# Designing a minibinder for a Neisseriaceae periplasmic protein

The target is a periplasmic protein from Neisseriaceae, or possibly one domain of it.

Target sequence: MNKKTALLAALALTAAVHTASAKDIKIQENSAGLDETLTQNLANTAVSMGVKEPLTIKKSGDGVSISGSNATRCNIKLNDGKIAGVSCK

Starting binder: SMTMFELLVQNMDPKDFESFLKNASRPELAAFVRSFRRAKGIPLDPAKVDENGEEDKRIMLETFKRAKQ

Modelled complex:
Amino acid sequence: MNKKTALLAALALTAAVHTASAKDIKIQENSAGLDETLTQNLANTAVSMGVKEPLTIKKSGDGVSISGSNATRCNIKLNDGKIAGVSCK
Amino acid sequence: SMTMFELLVQNMDPKDFESFLKNASRPELAAFVRSFRRAKGIPLDPAKVDENGEEDKRIMLETFKRAKQ
């Protein structure tokens, strides 16, 4: 029959943890040393361009390189904490 | 969740965004146009989109500058 009890338990746990879980991007490694807000924005940018979670964020030249579980990889150039360029392949 | 267009509005100066649009590859621009349509609800008719996308770039840059104000 239906998994009503399992579904209710999953919804209850999800509601107890957070109300909008889609905003949290899984990052398995972050060695770039950037502030939390900028890191979150860079991660969201990479996911929007097709990088799949979980993410690996590393310092690369003037910015960061972001890769994940698929072949797509992004290089994001930074200048004084602002995004100066985005290139994803 | 915040779209890529909204993130770039918050994190890029308009001149850097213009350079991004000028230098983006076709796949990068396509991914960004999808994000832009979601963020602003502006339909781009695939049958009427210029092959080089100059009008699309102009509209996106103008919208970006207005959002920054």

Every structure and outcome here is a computer prediction of the interface, not a laboratory measurement.

## The binder's first helix and the loop after it

Q: The starting binder is the baseline, and with no reliable pose it has no contacts to assign. A mutant changes its serine 1 to asparagine, methionine 4 to alanine, serine 25 to threonine and asparagine 52 to aspartate. Is it predicted to be a weaker or stronger partner for the target?

A: Apparently neither, so the baseline stays. In the mutant's model, Asn1 rests against target Lys23, Ala4 grazes target Ser48, Thr25 grazes target Cys88, and Asp52 finds no lasting partner. Such light contacts probably bury too little surface to matter.

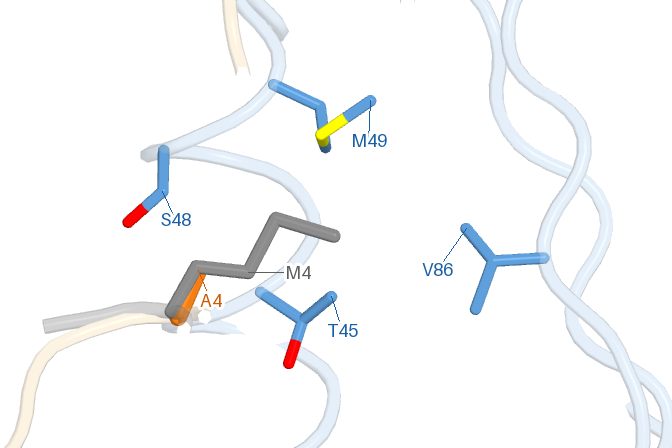
Methionine 4 to alanine beside target Thr45, Ser48, Met49 and Val86, with the old side chain gray, the new one orange and target residues blue. Throughout, dashed lines are the polar contacts of just the one model drawn; the text counts only contacts that most of the models share.

Q: Still without a known pose, would changing asparagine 11 to histidine, aspartate 16 to glutamate, phenylalanine 20 to tyrosine and glutamate 28 to arginine be a predicted gain or loss for binding?

A: A loss. The mutant has no dependable pose either, so contacts cannot explain the result, and none of the four swaps can be singled out.

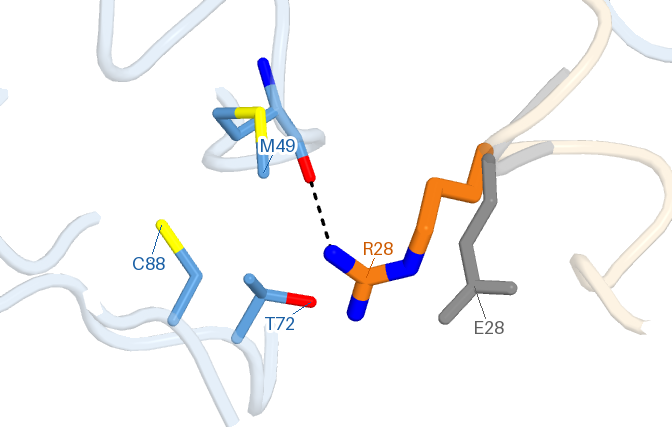
Glutamate 28 to arginine near target Met49, Thr72 and Cys88, with the old binder laid onto the new pose.

Q: Binder Met12 lies in the loop after helix 1, its partners as yet unknown. How does methionine 12 to aspartate look for predicted binding?

A: Poor; modelled binding deteriorates, and the pose remains uncertain. Aspartate puts a short, charged group in place of a long, nonpolar one. If this position faces the target, that charge could be costly to bury.

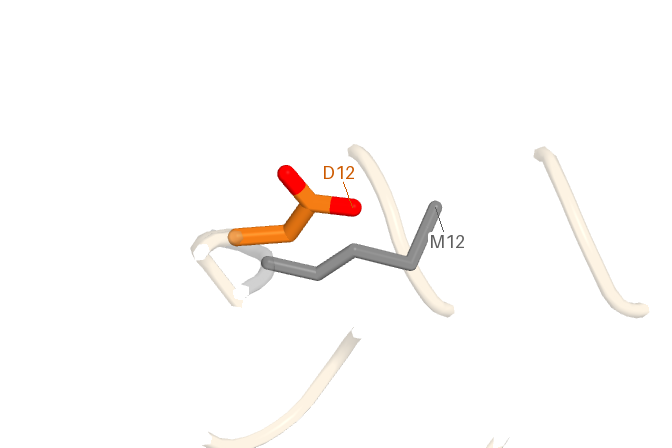
Methionine 12 to aspartate, with the old binder laid onto the new pose and no target residue close enough to draw.

Q: Comment on whether methionine 12 to glycine, at the same unplaced loop position, favours or disfavours binding in the model.

A: It disfavours predicted binding, again without a settled pose. Glycine carries no charge, so charge alone cannot account for both results. The simpler inference is that both mutants miss methionine's nonpolar side chain.

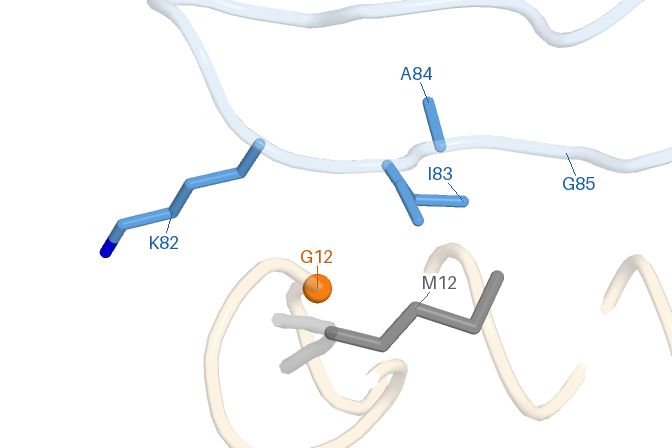
Methionine 12 to glycine near target Lys82, Ile83, Ala84 and Gly85.

Q: A mutant changes leucine 7 to aspartate, aspartate 13 to lysine, aspartate 16 to glutamate and alanine 31 to asparagine. None of the old residues has an established contact. Does it lose predicted affinity?

A: Yes, predicted affinity is lost, and no trustworthy pose emerges. Two nonpolar helix residues become polar and one charge is reversed. Any of these might hurt, but their effects cannot be separated.

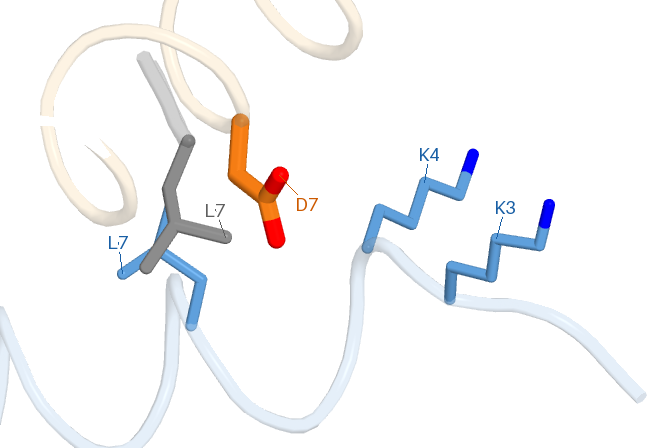
Binder leucine 7 to aspartate near the target's Lys3, Lys4 and Leu7, with the old binder laid onto the new pose.

Q: Binder Met4, in helix 1, also has no assigned partner. Is the methionine 4 to glutamine mutant expected to be a weaker or stronger partner?

A: Weaker, it appears, with its placement still unresolved. Glutamine is about as long as methionine but ends in a polar amide, which hints that polarity is unwelcome here. The earlier mutant containing alanine held level, though three other swaps came with it.

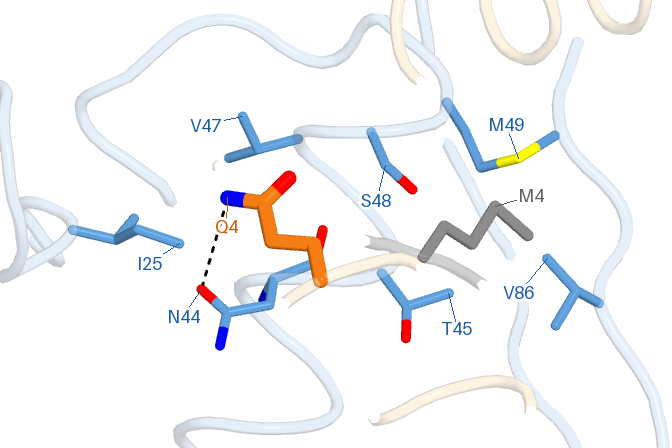
Methionine 4 to glutamine near target Asn44, Thr45, Ser48, Met49 and Val86.

Q: Binder Leu7 sits one helical turn further on, likewise without known contacts. Would leucine 7 to phenylalanine be a predicted gain or loss?

A: A large gain, and this mutant becomes the baseline. The binder now has a well-defined pose, with Phe7 nestled against target Leu38, Asn41, Leu42 and Ile83. The broad ring probably fills a largely hydrophobic pocket between the target's helix and strand better than leucine can, anchoring the rest of the binder.

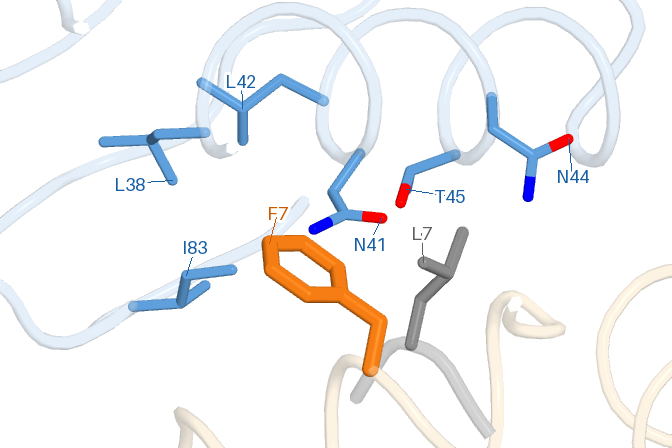
Leucine 7 to phenylalanine among target Leu38, Asn41, Leu42, Asn44, Thr45 and Ile83.

## Where the binder meets the target's helix and strand

Q: Binder Pro14, at the start of helix 2, makes no persistent contact with the target. How does proline 14 to glutamate look for predicted binding?

A: Unremarkable, with modelled binding essentially unchanged, and the swap is not kept. Glu14 also stays clear of the target. Both residues suit the first turn of a helix, which may be why either will do.

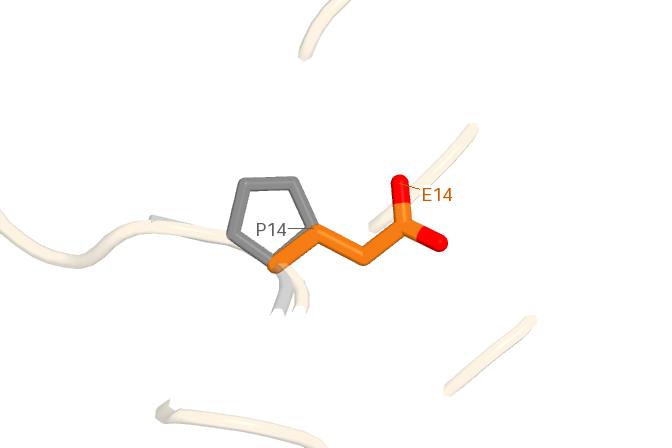
Proline 14 to glutamate, with no target residue close enough to draw.

Q: In helix 1, Met4 lies against target Thr45, Ser48 and Met49, Phe7 occupies its pocket, and Leu8 and Asn11 touch target Ile83. Asn11 also forms a backbone-to-backbone hydrogen bond with Ile83. Comment on whether changing methionine 4 to phenylalanine, phenylalanine 7 to asparagine, leucine 8 to valine and asparagine 11 to leucine favours or disfavours predicted binding.

A: It strongly disfavours binding in the model, and the defined pose disappears. Losing the ring at position 7 is a natural suspect, since that ring established the pose. With four contact residues changed together, however, it remains only a suspect.

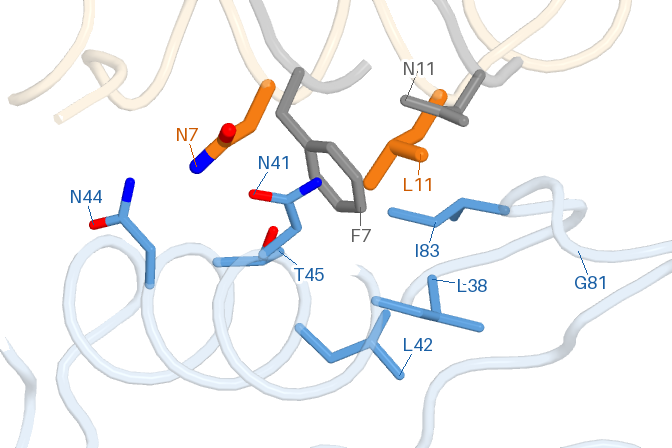
Asparagine 11 to leucine and phenylalanine 7 to asparagine, near target Leu38, Asn41, Leu42, Gly81 and Ile83.

Q: A mutant changes methionine 4 to phenylalanine, proline 14 to glutamate, glutamate 28 to glutamine and aspartate 56 to tyrosine. Met4 touches target Thr45, Ser48 and Met49. Glu28 leans on target Met49 and Cys88 and hydrogen-bonds to the Cys88 backbone, while Pro14 and Asp56 have no regular partners. Does the mutant lose predicted affinity?

A: Yes, the predicted loss is large. Phe4 keeps methionine's contacts and adds target Val86. Gln28 adds target Ser87 and moves its hydrogen bond to the Val86 backbone, while Glu14 and Tyr56 stay off the target. The contacts do not explain the drop, a reminder that touching more residues need not mean fitting better.

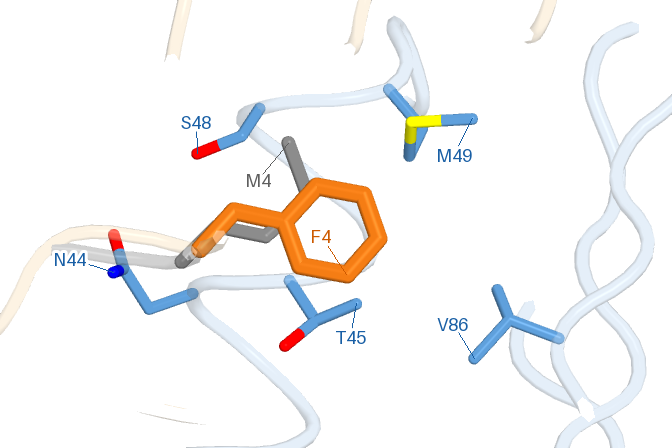
Methionine 4 to phenylalanine beside target Asn44, Thr45, Ser48, Met49 and Val86.

Q: Binder Leu8 rests on target Ile83. Is the leucine 8 to isoleucine mutant predicted to be a weaker or stronger partner?

A: Apparently neither, and leucine stays. Ile8 only brushes target Ile83 and Val86. Firm packing at this position seems dispensable, at least when the replacement is similarly hydrophobic.

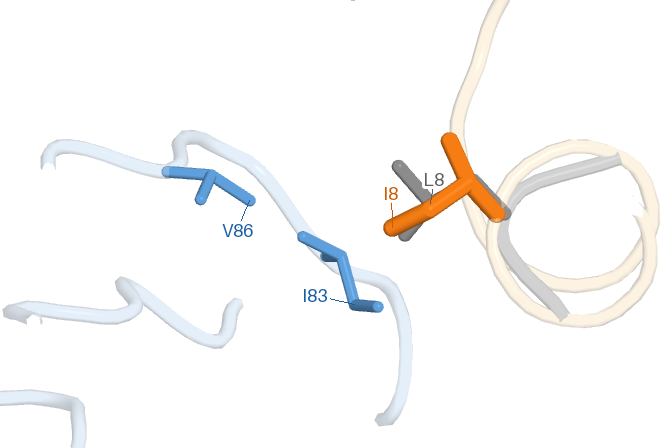
Leucine 8 to isoleucine next to target Ile83 and Val86.

Q: Binder Thr3 grazes target Asn44, Asn11 touches and hydrogen-bonds to target Ile83, Asp16 lies against target Ala84, and Ala31 meets target Met49. Would threonine 3 to tyrosine, asparagine 11 to isoleucine, aspartate 16 to alanine and alanine 31 to tyrosine together be a predicted gain or loss?

A: A large loss, and the model can no longer place the binder reliably. Tyrosine may be too bulky where alanine met target Met49, or β-branched isoleucine may disturb the backbone pairing at position 11. Neither idea is tested separately.

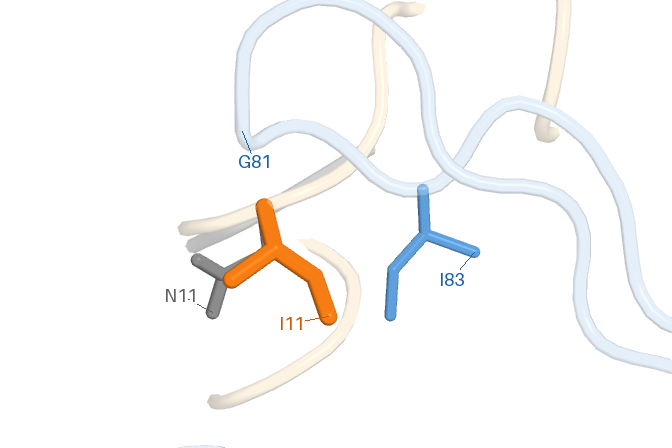
Asparagine 11 to isoleucine near target Gly81 and Ile83, with the mutant laid onto the earlier design's pose.

## The binder's third and fourth helices

Q: Binder Asp56, in helix 4, has no lasting contact with the target. How does aspartate 56 to tyrosine, on its own, look for predicted binding?

A: Promising: modelled binding improves, and the swap joins Phe7 in the baseline. Tyr56 makes no lasting contact either, so the interface offers no explanation; an effect on the binder's own fold is possible. Since Glu14 alone was neutral, the earlier loss in the mutant carrying both more likely came from Phe4, Gln28 or the combination.

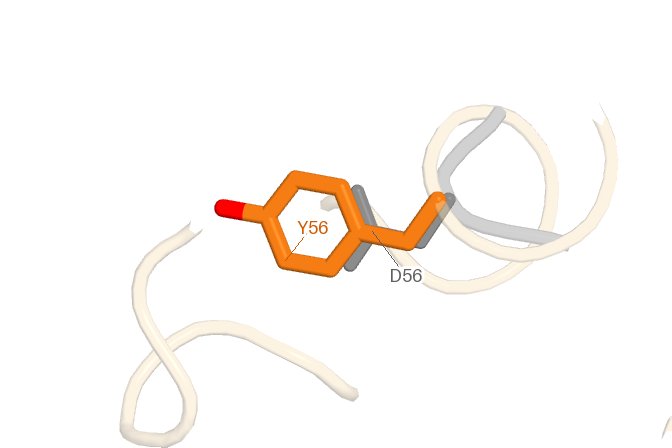
Aspartate 56 to tyrosine, with no target residue near enough to be shown.

Q: Binder Ser25, in the loop before helix 3, skims target Cys88. Within that helix, Glu28 touches target Met49 and Cys88 and hydrogen-bonds to the Cys88 backbone, while Pro27 and Lys40 have no regular partners. Comment on whether serine 25 to threonine, proline 27 to asparagine, glutamate 28 to alanine and lysine 40 to threonine together favour or disfavour predicted binding.

A: They favour binding in the model, and all four are carried forward. Thr25 lightly touches target Cys88 and Lys89. Ala28 gives up the hydrogen bond and only grazes target Met49 and Cys88, while Asn27 and Thr40 stay off the target.

Elsewhere, binder Phe32 now reaches target Met49, and binder Leu8 and Asn11 stop packing against target Ile83. A smaller, uncharged residue at 28 may let helix 3 settle onto Met49, but no single swap can take the credit.

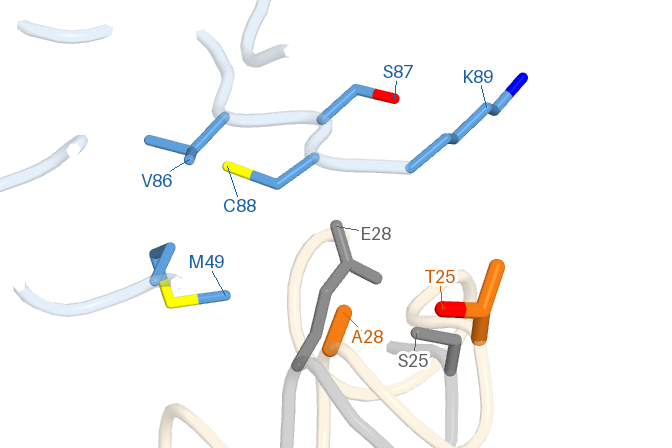
Glutamate 28 to alanine and serine 25 to threonine, near target Met49, Val86, Ser87, Cys88 and Lys89.

Q: Binder Thr25 now brushes target Cys88 and Lys89. Does the threonine 25 to alanine mutant lose predicted affinity?

A: No, predicted affinity is about preserved, and the baseline keeps threonine. Ala25 has no steady contact with the target, so those light touches probably contributed little.

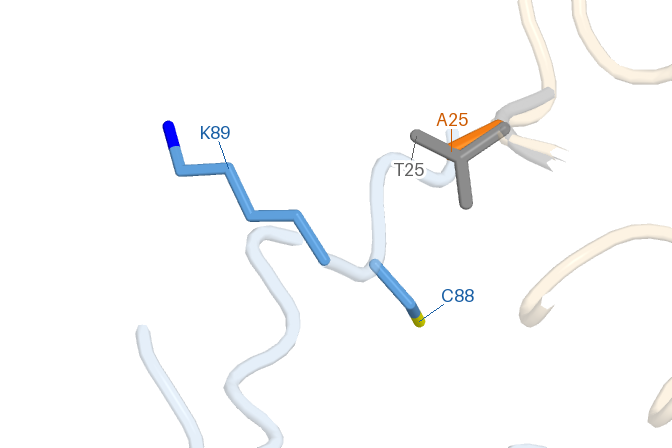
Threonine 25 to alanine near target Cys88 and Lys89.

## The binder's N-terminal segment

Q: Binder Phe7 sits against target Leu38, Asn41, Leu42 and Ile83. Is the phenylalanine 7 to serine mutant expected to be a weaker or stronger partner?

A: Much weaker, it appears. Ser7 touches and hydrogen-bonds to target Asn41 but reaches none of the three hydrophobic residues. The pose shifts: binder Leu8 and Asn11 return to target Ile83, while binder Phe20 and Phe32 leave target Met49. One hydrogen bond seems a poor substitute for a filled pocket, consistent with leucine, aspartate and asparagine appearing here only in designs without a reliable pose.

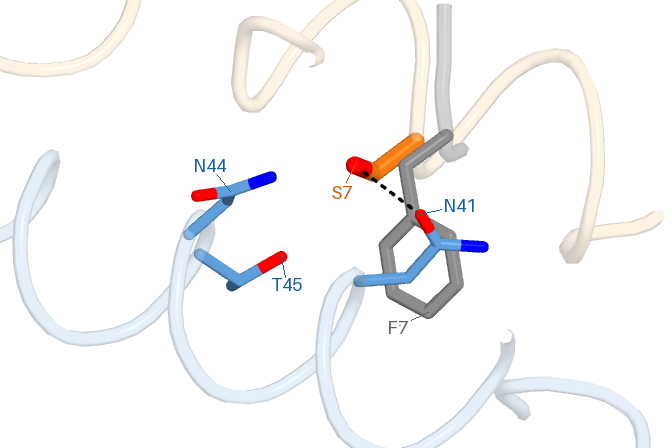
Phenylalanine 7 to serine near target Asn41, Asn44 and Thr45, with the old binder laid onto the new pose.

Q: Binder Met2, in the loop before helix 1, hydrogen-bonds through its backbone to target Asn44. Would methionine 2 to tyrosine be a predicted gain or loss?

A: Neither one, so methionine stays. Tyr2 keeps the hydrogen bond and adds contact with target Asn41. A backbone bond can survive a change of side chain, and laying a ring against a polar residue probably adds little.

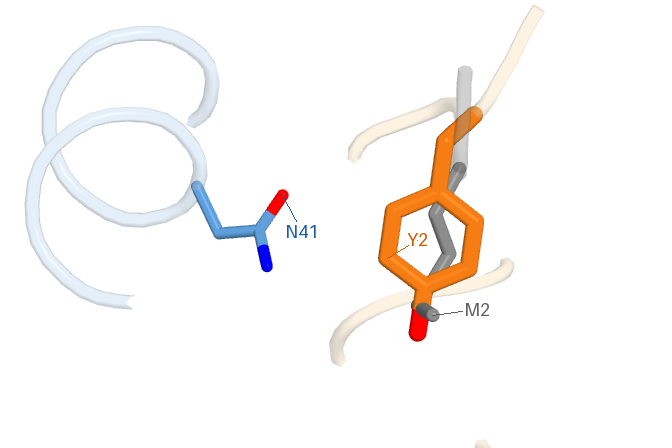
Methionine 2 to tyrosine beside target Asn41.

## The interface as a whole

The best design carries leucine 7 to phenylalanine, serine 25 to threonine, proline 27 to asparagine, glutamate 28 to alanine, lysine 40 to threonine and aspartate 56 to tyrosine. It is predicted to bind far better than the starting binder, with a confidently modelled interface.

Its sequence: SMTMFEFLVQNMDPKDFESFLKNATRNALAAFVRSFRRATGIPLDPAKVDENGEEYKRIMLETFKRAKQ

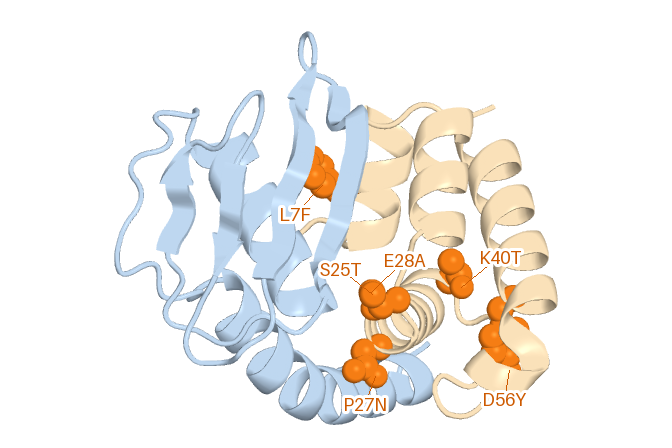
The whole final complex, with the target pale blue, the binder pale orange and side chains that differ from the start as orange spheres.

Above all, the predictions favour a large hydrophobic ring at binder position 7, set among target Leu38, Asn41, Leu42 and Ile83. A second nonpolar cluster surrounds target Met49, which is met by binder Met4, Phe20, Ala31 and Phe32. Met4 also covers target Thr45 and Ser48, and Phe20 reaches target Val86.

Along the target's strand, the models favour keeping binder Met12, whose nonpolar side chain lies on Ile83 and Gly85. Nearby, the binder's Asn11 backbone pairs with target Ile83, Asp13 forms a salt bridge with target Lys82, and Asp16 rests on target Ala84, though none of these three was changed alone. Binder positions 2, 8, 14 and 25 each tolerate a swap. Tyr56 and the set containing Ala28 are favoured for less certain reasons.

The predictions argue against small or polar residues at position 7, aspartate or glycine at 12, and glutamine at 4. More tentatively, since these changes came only in groups, they discourage aromatic bulk at 4 and 31 and replacing Asn11.